Binder substitutions against a YceI family protein

The target is a YceI family protein from Flavobacteriales.

Target sequence: MRLFLLLALLFFGTSLQAQRFATREAHIAFLSETPIEDIRAESREASAIFDAETGQLAFQVPILSFHFPKALMEEHFNENYMETERYPKATFRGQVMDLDLSADGPQAVRATGTLEMHGVAVERDITGSMENTGSGWRIEAAFDVPCADHDIAIPKVVSENIAEVIGVTLNANLVAQ

Starting minibinder sequence: PSLETKIAILLIIVAIIEAILQIKFLKKKKEIKKNAKGKSPSELMEEIMSAYIDFFMATQDLMDDADKVLEKILKQ

Predicted starting complex, target first:
């Protein structure tokens, strides 16, 4: 009974023609490709929201949710490079441009907004695809992030082992709220 | 305290914080509507949606923090 009251308080009125779509299980992966070693990490704990009426889009991922194949590598990522206790999350906040809500199948889109990571906010223009799936939206994107843009220092002694520009991929299935 | 007691206390704290976040959003929504003079319907919708995204993101922070605390409780 009390849980239902809390859920009702969070409810702002849903339209049967849903305009807001969200997930807590978005997939974000990044890849550091070097001649010596490729380093991959991924999270399936990113949150996303999209509003179809305004085109507003946001993503948020806890940095601690990224998992590496090696625990020492994950520890260095959080403690030495990202400083996760001080900067616990990455966020993107922006707007999808030129989305055709009536189109069938995947469509190429552009999102403009701010990526904040490691305490540094950088404006980005990110291309990707969106598809109306009937039950929601499928969102996919791939883009590069230079570490230096976010003040993420790669020491010269390890710069041959860790890429200075990181490839990011994002996959999300958002459902009506 | 028992495992069940620790989890119950966590859930109560989460519920209280979430209610506070919801009240903050509802107050912001009222403020935006009160200051609507001279704004188009689309401008009002964008401001309300921006405030809703702030609330959504704060709620995700709360759930992420709660998940960390729960993990520590379960490892004891």

All structures and effects on binding are computed rather than measured, and may be mistaken.

The first design makes Q22F in the binder's first helix and Y52V in its second. Q22 grazes target L10 and F11, while Y52 rests against target R20 and I49. Predicted affinity decreases sharply from the starting sequence, which remains the reference. No reliable binding mode emerges. Valine may be too short to replace the aromatic ring, but the two substitutions cannot be separated.

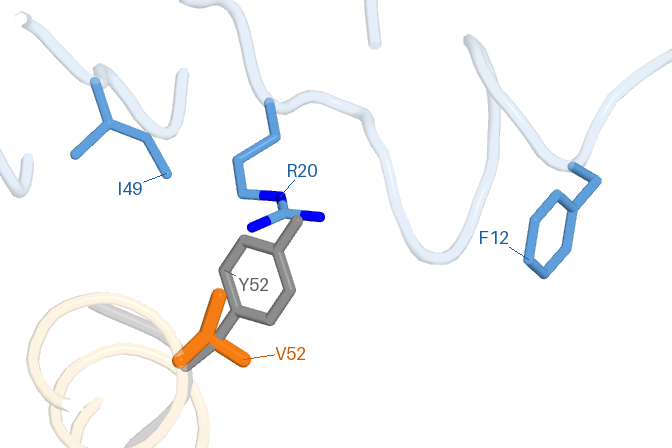
Y52V beside target R20 and I49, with the old side chain gray, the new one orange and target residues blue. Dashes in these pictures mark polar contacts in a single prediction; the discussion ignores those that don't recur across predictions.

E46K reverses a charge on the second helix, where E46 touches target T54 and has a backbone hydrogen bond with target Q56. This design outperforms the reference in silico and takes its place. Lysine makes the same contacts, so the gain may come from removing a negative charge near the target's acidic D51 and E53.

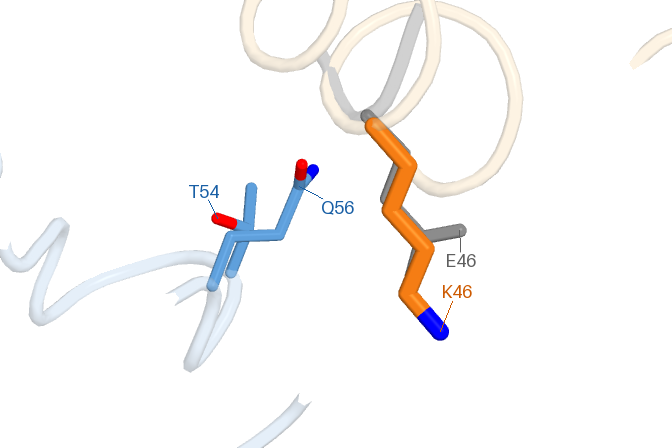
E46K with target T54 and Q56.

D54V and D64Q replace second-helix aspartates that form salt bridges with target R93 and R24, respectively. The result is expected to be a far weaker binder, and its placement on the target is uncertain. Pairing with at least one of these arginines probably helps anchor the helix.

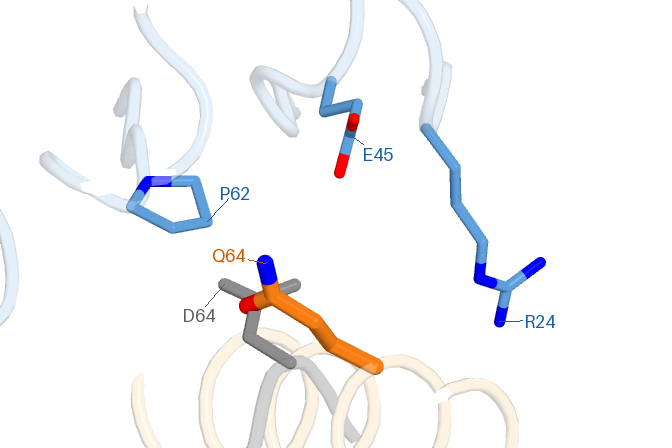
D64Q with target R24, E45 and P62.

Next come I53T and K68E. Binder I53 lies against target I49, Q56 and R93, whereas K68, farther along the helix, only brushes target L64. By the score the design is greatly inferior, with no dependable pose. A smaller, polar threonine may pack poorly in the middle of the interface, although the charge reversal could also contribute.

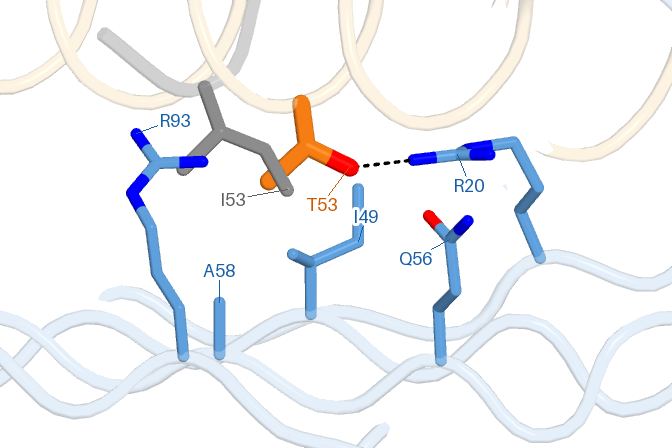
I53T with target I49, Q56 and R93.

K46R and Y52F alter the lysine beside target T54 and Q56 and the tyrosine on target R20 and I49. The pair underperforms in silico. Arginine adds hydrogen bonds to target Q95 and the T54 backbone, and phenylalanine keeps the tyrosine's partners, but binder M49 loses target I49. Lost packing or the missing hydroxyl might outweigh the added bonds.

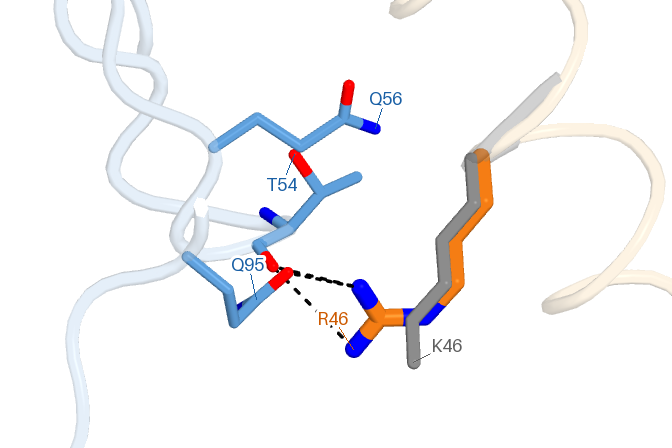
K46R with target T54, Q56 and Q95.

K46Q changes the same lysine, together with S50Q one turn along, where serine hydrogen-bonds to target R93. Predicted affinity decreases steeply, and the complex cannot be modelled with confidence. The close approach to R93 may need a small residue, though neither substitution is tested alone.

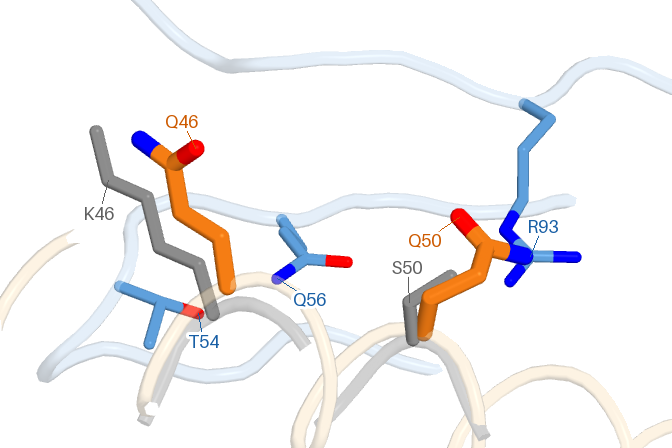
S50Q and K46Q laid onto the earlier design's pose, with target T54, Q56 and R93.

T59Q and M63I replace a threonine with no consistent target contact and a methionine lying against target R24. The design is superior by the score and becomes the reference. I63 still touches R24, Q59 finds no steady partner, and binder D67 loses its salt bridge to R24. These contacts do not explain the gain.

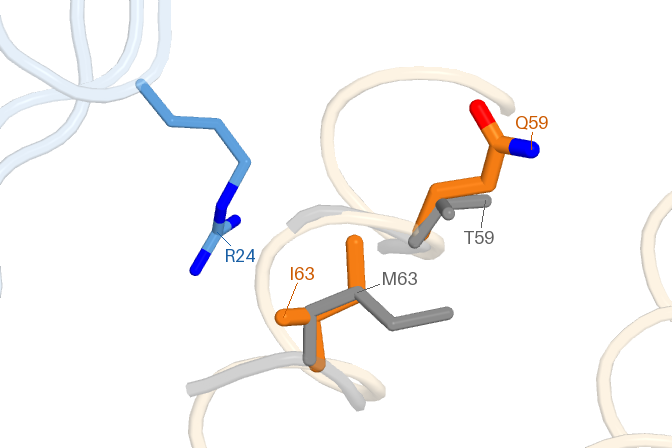
M63I and T59Q with target R24.

M45K and D67F sit at opposite ends of the second helix's binding face. M45 touches target E53 and T54, while D67 now only skims target R24. Predicted affinity increases, and both substitutions join the reference. K45 forms a salt bridge with E53, and F67 stays marginal. Binder K46 loses its bond with target Q56, and binder I53 loses target I49 and Q56. The new charge pair is a plausible source of the gain, but its effect is not isolated.

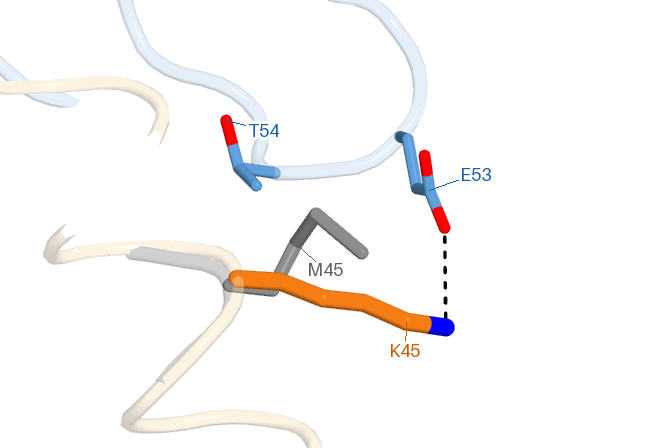
M45K with target E53 and T54, the old binder laid onto the new pose.

F67E puts an acid where phenylalanine grazes target R24. Predicted affinity is essentially unchanged, so F67 stays. Glutamate forms a salt bridge with R24, and binder I63 picks up target L7. An exposed charge pair at the rim may barely repay the cost of displacing water.

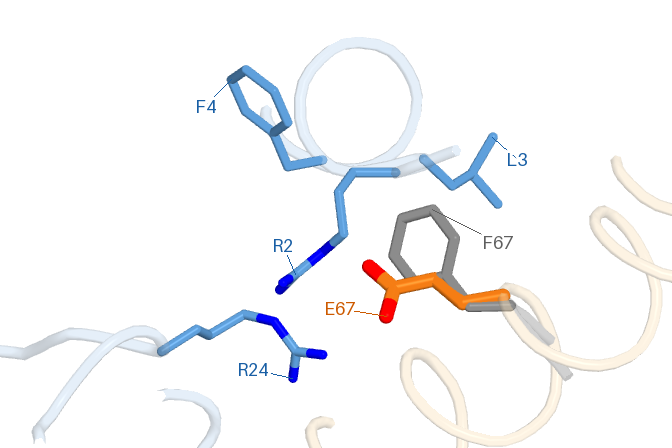
F67E with target R2, L3, F4 and R24.

I63V shortens a side chain touching target L10 and R24, while D64L removes the neighboring salt bridge to R24. This design is expected to be a weaker binder. The pose shifts: V63 has no steady contact, and binder L64 settles on target P62. Target R24 gives up binder Q60 for binder F56 and Q59. Losing the aspartate may unsettle the network around this arginine, with reduced packing perhaps adding to the cost.

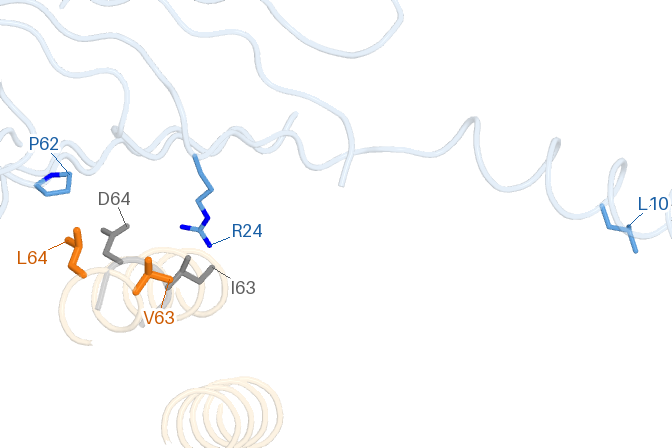
D64L and I63V with target L10, R24 and P62.

F56A removes a ring lying across target strand residues A22, S47, A48 and I49, and D64N neutralizes the aspartate paired with target R24. In silico, the design underperforms by a wide margin. The binder shifts, A56 reaches only I49, N64 hardly meets R24, and binder M49 and Y52 both lose I49. Lost aromatic packing and lost charge pairing are both plausible causes.

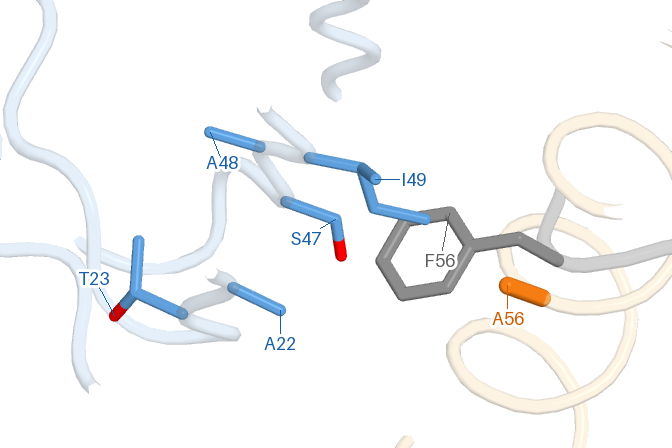
F56A with target A22, S47, A48 and I49.

Q59M replaces a glutamine in faint contact with target L10. The design is about level by the score, and Q59 is retained. Methionine has no lasting target contact, although binder K46 regains its backbone hydrogen bond with target Q56. Position 59 seems to contribute little directly.

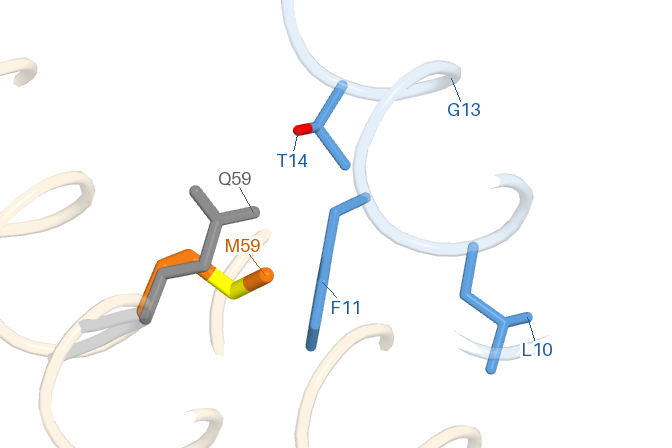
Q59M with target L10 and F11.

I63T introduces a hydroxyl where isoleucine meets target L10 and R24. It performs much like the reference in silico and is not carried forward. Threonine keeps R24 but not L10, suggesting that the leucine contact is dispensable. This also hints that D64L was the costlier partner of I63V.

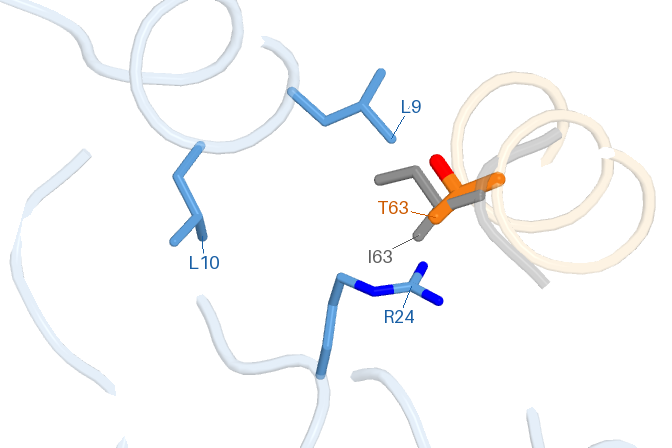
I63T with target L9, L10 and R24.

I12T changes a first-helix residue with no regular target partner, and K46S shortens the lysine resting on target T54. Predicted affinity holds about steady, leaving the reference in place. Serine has a backbone hydrogen bond with target Q56, and binder I53 trades target A58 for I49 and Q56. Lysine thus appears unnecessary here, consistent with E46K helping mainly by removing an acid.

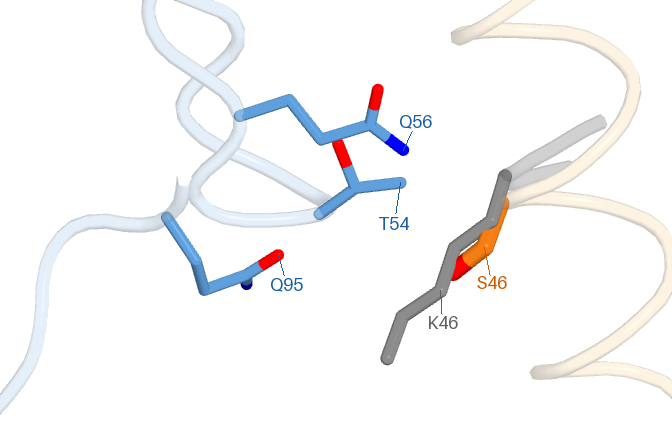
K46S with target T54, Q56 and Q95.

I53F enlarges a central residue that contacts target A58 and R93. The design is inferior by the score. The ring also reaches target I49, D51, Q56 and L57, and binder M57 gains target A58 and F59. However, binder M49 loses target I49, while binder F56 loses its packing and binder Q60 its hydrogen bond with target S47. The added bulk probably comes at its neighbors' expense.

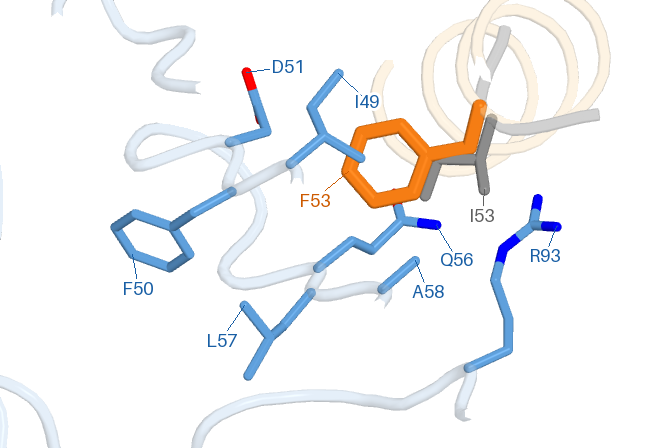
I53F with target I49, D51, Q56, A58 and R93.

The best design overall carries M45K, E46K, T59Q, M63I and D67F. It is expected to be a far stronger binder than the starting sequence, and its interface is modelled with confidence.

Final sequence: PSLETKIAILLIIVAIIEAILQIKFLKKKKEIKKNAKGKSPSELKKEIMSAYIDFFMAQQDLIDDAFKVLEKILKQ

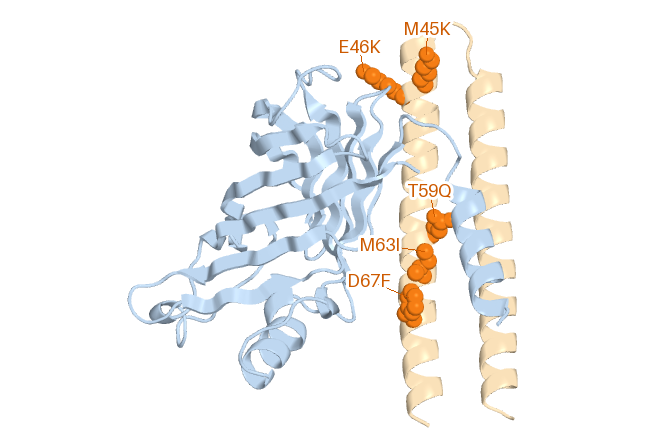
The final complex, with the target pale blue, the binder pale orange and side chains that differ from the start as orange spheres.

The predictions favor a helix that lays hydrophobic side chains across the target's strands: methionines at 49 and 57, aromatic rings at 52 and 56, and isoleucine rather than a bulkier ring at 53. Around these, they favor polar partners for the target's basic residues, with binder S50 and D54 at target R93, binder Q60 and D64 at target R24, and binder D61 at target K89. Near target E53, the preferred pattern is lysine at binder position 45 and no acid at 46. Binder positions 59, 63 and 67 tolerate some variety.

The predictions argue against shrinking the aromatic residues, enlarging S50, making I53 polar or neutralizing D54 and D64, although that evidence comes from paired substitutions. They favor keeping the central packing and its flanking charge pairs intact over simply adding contacts.